User: The target is UPF0250 protein MARPU_16705, from Pseudomonadota.

Target sequence: MSDSEETLLEFPCRFPIKAMGRASDDFQTLVVDIVERHAPGVEATAISTRPSNGGKWLAVTVTIEAHSKAQLDAIYAELTAHERVVWAL

Starting nanobody, numbered sequentially: EVQLVESGGGLVQTGGSLRLSCTASGSISNVYQIGWYRQVPGTQYELVAGITRNGILLYEDSVKGRFTISRDNAKNTLYLQMNSLKPEDTGMYYCAGFFKTYNAWSWGQGTQVTVSS

The predicted pose of the binder on its target:
Amino acid sequence: MSDSEETLLEFPCRFPIKAMGRASDDFQTLVVDIVERHAPGVEATAISTRPSNGGKWLAVTVTIEAHSKAQLDAIYAELTAHERVVWAL
Amino acid sequence: EVQLVESGGGLVQTGGSLRLSCTASGSISNVYQIGWYRQVPGTQYELVAGITRNGILLYEDSVKGRFTISRDNAKNTLYLQMNSLKPEDTGMYYCAGFFKTYNAWSWGQGTQVTVSS
């Protein structure tokens, strides 16, 4: 069995995680809570939120210090599975 | 893991059309999300068009009405039909998805699209 693809990222690295969903008062909190389960200690300055799609959506970016591909994959698995998250990047 | 290979890029004049194909080594129906991304040098990747886990199609505002994403699950192929191309559509186009079977991204190597004036 050949090795799996090696990640192109060199860890640790600063990694911006973006999640989009329908605008609501608690969407930023939802995204940050998911990210913090896998990358604790997210500072307020690492979070930005922008309206999208004419204000109908929010795009939340959480920049973390990522330590492994497995950590990132776990975050994306939780984000992409959540019913309130339309897309993650 | 699923391997993704893009094809169909090239040089085209403004107003022209291209059809991108992304052929997968396995099923592309078992995804949380799959789509086309583009990158202009010095920028981050931007979603161009995507298919959500519920089959809903997403498009970047600047391509709505001009681009069409589609998927042929029997052929394990994702398509992007690109009509009315503009110079600002120039970039490297990637097929990528987040797959349920291994909870990870798979990315293609990209295909260049260049739109001349």

Expert: All structures and effects described here are computed predictions, not measurements.

User: The first candidate changes the binder's tyrosine 32 to asparagine and threonine 52 to asparagine. Tyr32 in CDR1 rests against target Thr80 and Ala81, and Thr52 in CDR2 against target Trp87. What happens?

Expert: Predicted affinity is higher, and this becomes the reference. Asn32 hydrogen-bonds to Thr80, and Asn52 to the backbone of target Val86 while still touching Trp87. Both short amides find polar partners, so either or both may help.

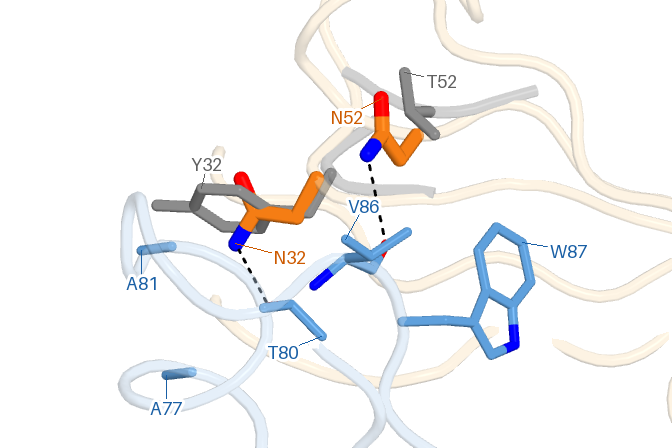
Tyrosine 32 and threonine 52 to asparagine, with old side chains gray, new ones orange, and target residues including Thr80, Val86 and Trp87 blue. Throughout, dashed lines are the polar contacts of just the one model drawn; only those that persist from model to model count as bonds in the text.

User: What about asparagine 30 to aspartate with arginine 53 to serine? Asn30 has no stable contact, while Arg53 lies against target Ala81.

Expert: This is predicted to bind more weakly. Neither new residue holds a contact, and binder Phe98 loses target Thr80. Serine is probably too short to replace arginine.

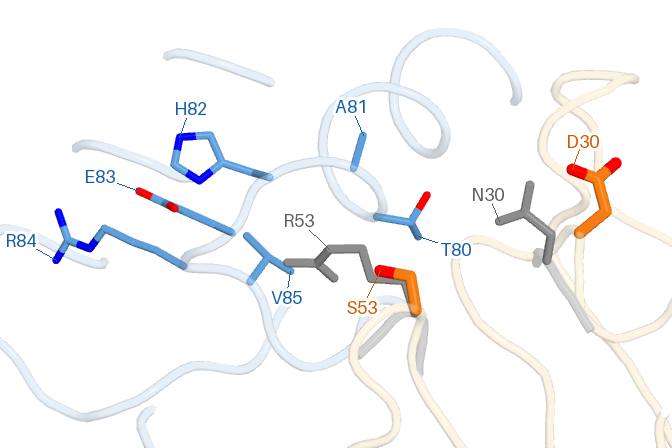
Arginine 53 to serine and asparagine 30 to aspartate, with target Thr80, Ala81 and His82.

User: And isoleucine 34 to aspartate with glycine 50 to proline? Both original residues graze target Trp87.

Expert: Predicted affinity is far lower. The binder docks differently, with Pro50 against Trp87 and Asp34 brushing target Leu89. A charge at a normally buried position, or proline in a strand, could distort the nanobody.

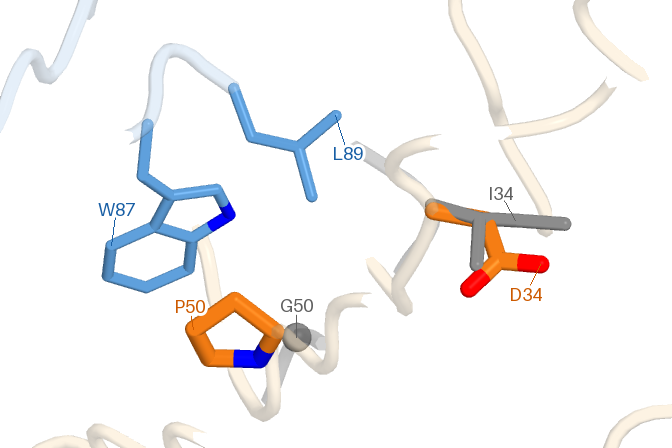
Glycine 50 to proline and isoleucine 34 to aspartate near target Trp87 and Leu89, with the old binder overlaid on the new pose.

User: Suppose we change isoleucine 34 to glutamate and phenylalanine 98 to serine? Ile34 skims target Trp87, and Phe98 in CDR3 covers target Asp73, Tyr76, Ala77 and Thr80.

Expert: The pair is predicted to impair binding severely, and no reliable pose emerges. Position 34 again gains a charge, while serine removes a broad ring from the target's helix. Either could be responsible.

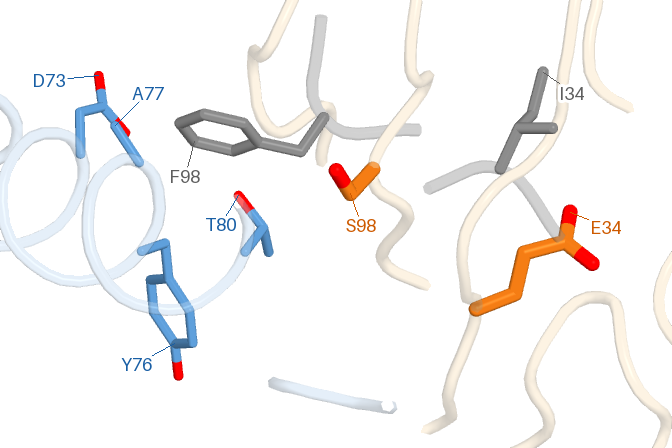
Phenylalanine 98 to serine and isoleucine 34 to glutamate, with target Tyr76, Ala77 and Thr80.

User: How about phenylalanine 98 to tryptophan, on that same helix, plus asparagine 103 to arginine? Asn103 touches target Ala77.

Expert: Predicted affinity falls sharply. Trp98 keeps the helix contacts, but Arg103 only brushes Asp73 and Ala77. The binder shifts toward target Leu89, and its Asn32 and Gln33 lose Thr80. The added bulk may displace it.

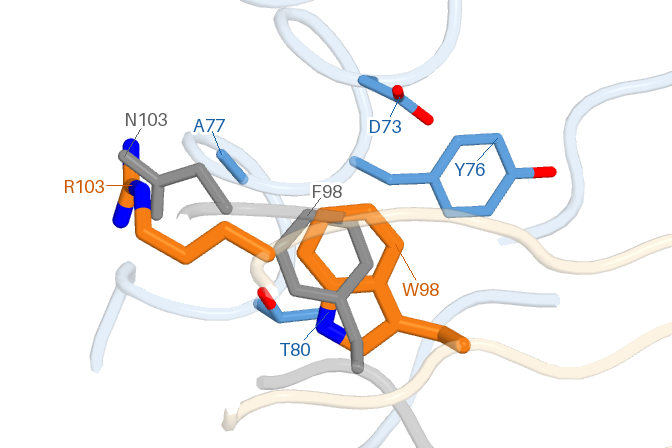
Phenylalanine 98 to tryptophan and asparagine 103 to arginine, with target Asp73, Tyr76, Ala77 and Thr80.

User: What of glycine 50 to aspartate with asparagine 52 to lysine? Both sit by target Trp87, and Asn52 bonds to the Val86 backbone.

Expert: This candidate is predicted to bind much more weakly, with no dependable pose. Aspartate may crowd Trp87, and lysine seems poorly shaped for asparagine's short hydrogen bond.

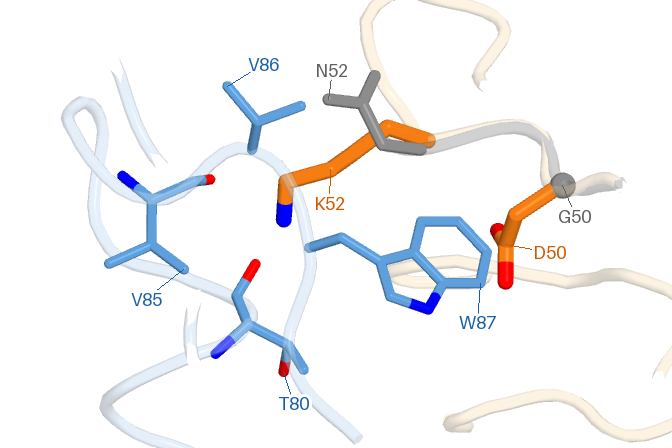
Asparagine 52 to lysine and glycine 50 to aspartate, overlaid on the earlier pose by target Val86 and Trp87.

User: Take leucine 58 to valine and asparagine 103 to alanine. Leu58 in CDR2 contacts target Trp57, Val86 and Trp87, and Asn103 meets Ala77.

Expert: These substitutions are predicted to improve binding, making this the new reference. Val58 keeps both tryptophans but leaves Val86, and Ala103 lightly touches Asp73 and Ala77. Smaller side chains may seat more easily, though the contacts don't explain the gain.

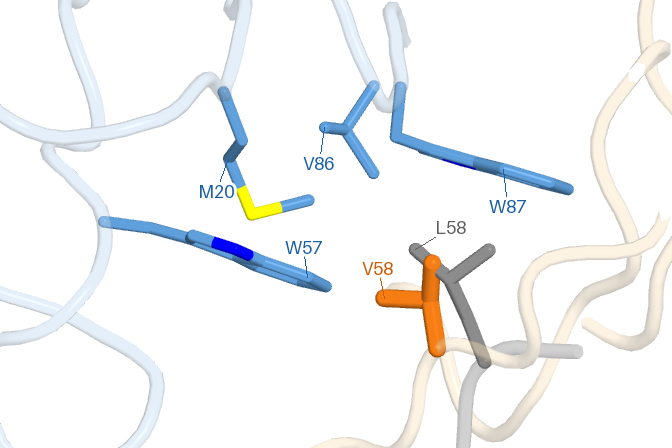
Leucine 58 to valine, with target Trp57, Val86 and Trp87.

User: What about asparagine 30 to aspartate with alanine 104 to serine? Asn30 lacks a lasting contact, and Ala104 grazes target Asp73.

Expert: Predicted affinity is about the same, so the reference stays. Asp30 remains free, and Ser104 skims target Lys69 and Asp73. Binder Asn32 gains Ala81 while Phe98 loses Thr80. Asp30 appears tolerated, which points to Ser53 as the earlier problem.

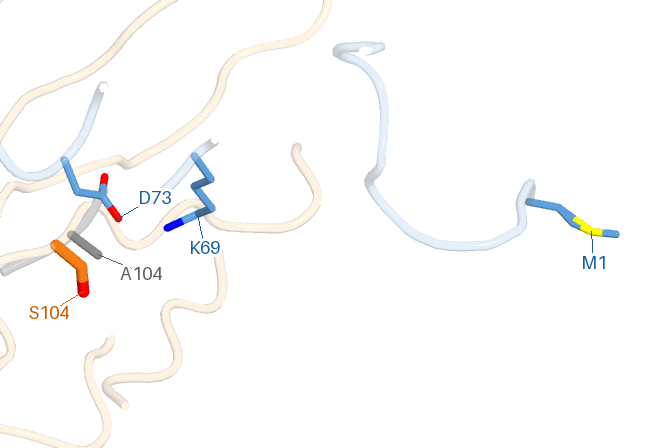
Alanine 104 to serine, with target Lys69 and Asp73.

User: And glycine 50 to glutamate with phenylalanine 98 to methionine? Gly50 borders target Trp87, and Phe98 lies on Tyr76, Ala77 and Thr80.

Expert: Much weaker binding is predicted, and the pose is uncertain. Glutamate may not fit beside Trp87, and flexible methionine may be a poor substitute for a flat ring.

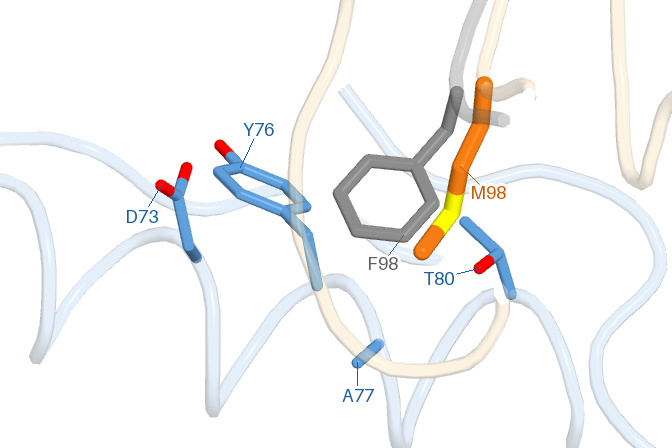
Phenylalanine 98 to methionine, overlaid on the earlier pose by target Tyr76, Ala77 and Thr80.

User: How do asparagine 52 to aspartate and phenylalanine 98 to leucine fare? The originals hold the target's Val86 backbone and helix, respectively.

Expert: Predicted affinity is far lower, without a credible pose. Aspartate cannot donate a hydrogen bond as asparagine does, and leucine offers less surface than phenylalanine. Either loss could matter.

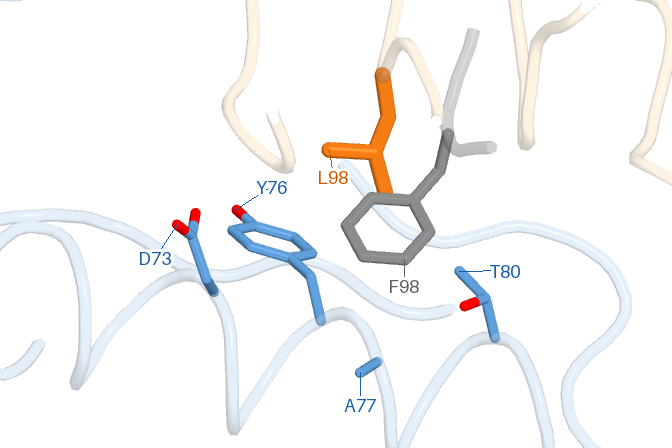
Phenylalanine 98 to leucine, with target Tyr76, Ala77 and Thr80.

User: Consider glutamine 33 to leucine and glycine 35 to leucine, in CDR1. Gln33 touches target Thr80 and Trp87 and hydrogen-bonds to the Ala88 backbone. Gly35 just reaches Trp87.

Expert: Together they are predicted to impair binding greatly, leaving no trustworthy pose. Leu33 cannot make that side-chain bond, and Leu35 may take space Trp87 needs.

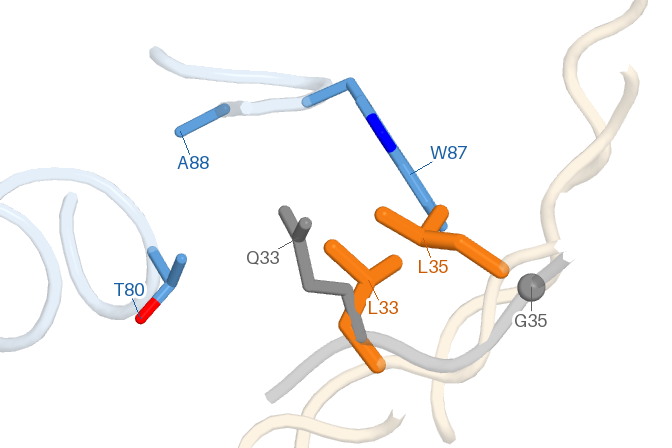
Glutamine 33 and glycine 35 to leucine, overlaid on the earlier pose by target Thr80, Trp87 and Ala88.

User: What about asparagine 52 to phenylalanine with alanine 104 to tyrosine? Asn52 contacts target Val86 and Trp87, while Ala104 brushes Asp73.

Expert: The candidate is predicted to bind far more weakly, and its placement is unresolved. Phenylalanine gives up the Val86 hydrogen bond, and either ring could clash.

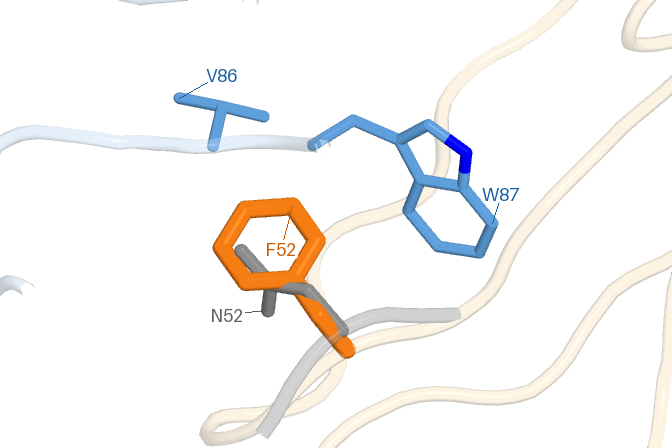
Asparagine 52 to phenylalanine, overlaid on the earlier pose by target Val86 and Trp87.

User: And isoleucine 56 to glutamate with serine 106 to threonine? Ile56 leans on target Trp57, and Ser106 grazes target Ser2.

Expert: Predicted affinity is essentially unchanged, and the reference stands. Both contacts disappear, and binder Phe98 trades Thr80 for Asp73. Positions 56 and 106 seem peripheral.

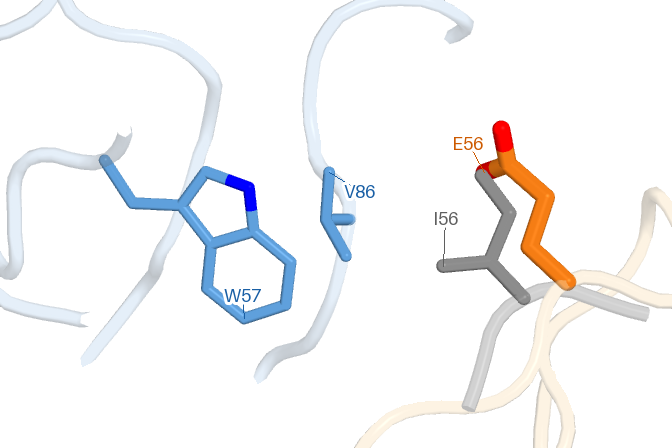
Isoleucine 56 to glutamate, with target Trp57 and Val86.

User: Suppose we pair glycine 50 to asparagine with arginine 53 to proline? Gly50 adjoins target Trp87, and Arg53 touches Ala81 and bonds to its backbone.

Expert: Predicted affinity drops steeply. In a different pose, Asn50 meets target Leu89 and Pro53 meets Trp87. Crowding at 50 or losing the Ala81 bond could explain it.

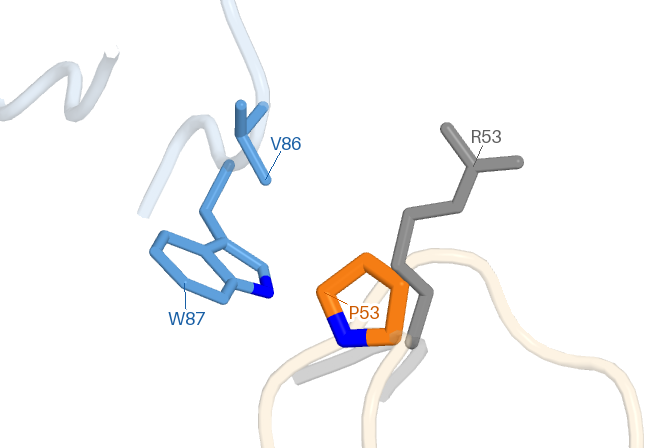
Arginine 53 to proline near target Val86 and Trp87, with the old binder overlaid on the new pose.

User: What if glycine 50 to asparagine comes with leucine 57 to glycine? Gly50 skims target Trp87, and binder Leu57 skims target Trp57.

Expert: This too is predicted to bind much more weakly. The binder reorients, Asn50 again meets Leu89, and Gly57 has no stable contact. The shared Asn50 is the likelier cause, though it never appears alone.

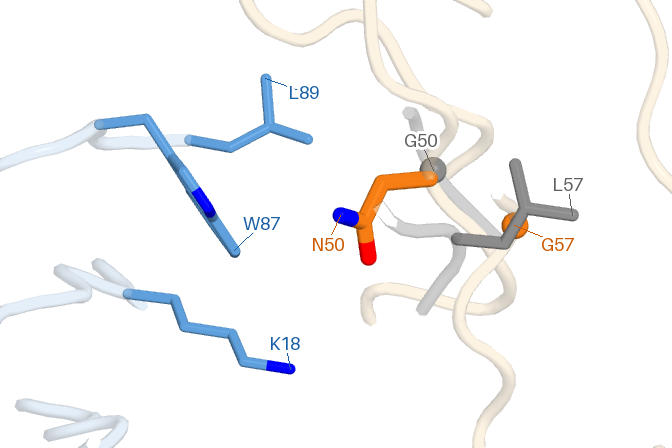
Glycine 50 to asparagine and leucine 57 to glycine near target Trp87 and Leu89, with the old binder overlaid on the new pose.

User: How about glutamine 33 to phenylalanine with isoleucine 56 to valine? Gln33 links target Thr80, Trp87 and Ala88, and Ile56 touches Trp57.

Expert: A large loss of affinity is predicted. The pose changes, putting Phe33 on target Leu89 and leaving Val56 without a partner. Since position 56 tolerates glutamate, losing Gln33 and its hydrogen bond probably matters more.

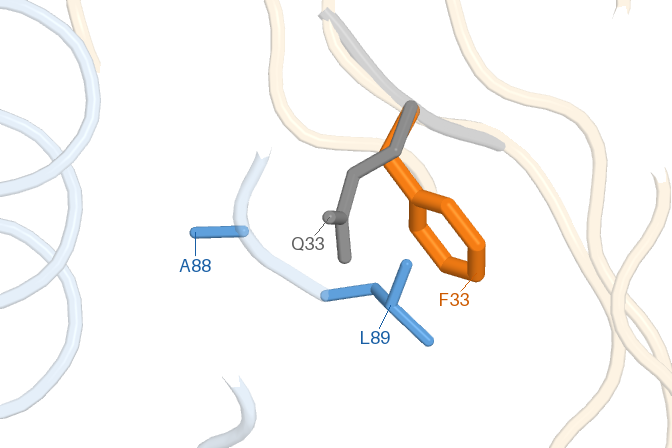
Glutamine 33 to phenylalanine near target Ala88 and Leu89, with the old binder overlaid on the new pose.

User: And asparagine 32 to arginine with tyrosine 102 to threonine? Asn32 hydrogen-bonds to target Thr80, while Tyr102 has no persistent contact.

Expert: Predicted affinity is lower. Arg32 keeps the Thr80 bond, adds one to the Ala77 backbone and touches Ala81, while Thr102 stays free. These contacts don't explain the decline. Ordering a flexible arginine may be costly, or Tyr102 may support CDR3.

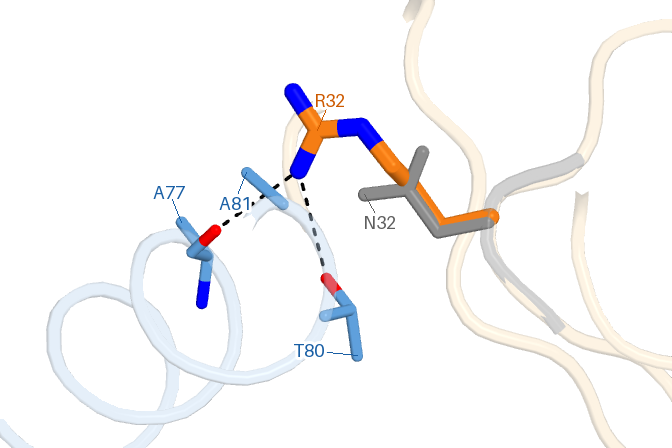
Asparagine 32 to arginine, with target Ala77, Thr80 and Ala81.

User: Which design is best overall?

Expert: The reference carrying Asn32, Asn52, Val58 and Ala103. It is predicted to bind far more tightly than the start, with a confidently modelled interface.

Its sequence is: EVQLVESGGGLVQTGGSLRLSCTASGSISNVNQIGWYRQVPGTQYELVAGINRNGILVYEDSVKGRFTISRDNAKNTLYLQMNSLKPEDTGMYYCAGFFKTYAAWSWGQGTQVTVSS

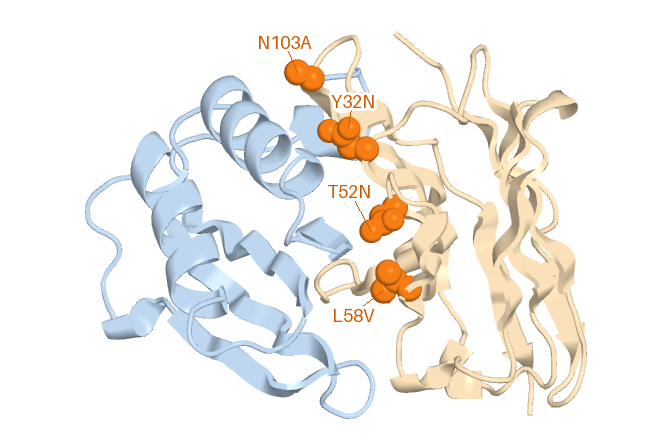
The final complex, with the target pale blue, the binder pale orange and side chains that differ from the start as orange spheres.

User: What does this target want from a binder?

Expert: The predictions favor a close fit around target Trp87 and the helix bearing Tyr76 to Ala81, although paired substitutions leave individual contributions uncertain.

Around Trp87, they favor amides that bond to the target's backbone: binder Gln33 to Ala88, and Asn52 to Val86. Framework Tyr37 hydrogen-bonds to Trp87, hydrophobic Leu47 and Val58 flank it, and glycines at 35 and 50 appear to leave it room.

On the helix, they favor a short polar residue at binder position 32 for Thr80, arginine at 53 for Ala81, phenylalanine at 98 and a small residue at 103, with Trp105 against Tyr76. Positions 30, 56 and 106 look more permissive.

They argue against side chains at 35 or 50, acids at 34, replacing the amides at 33 and 52, and swapping Phe98 for anything tried here, larger or smaller.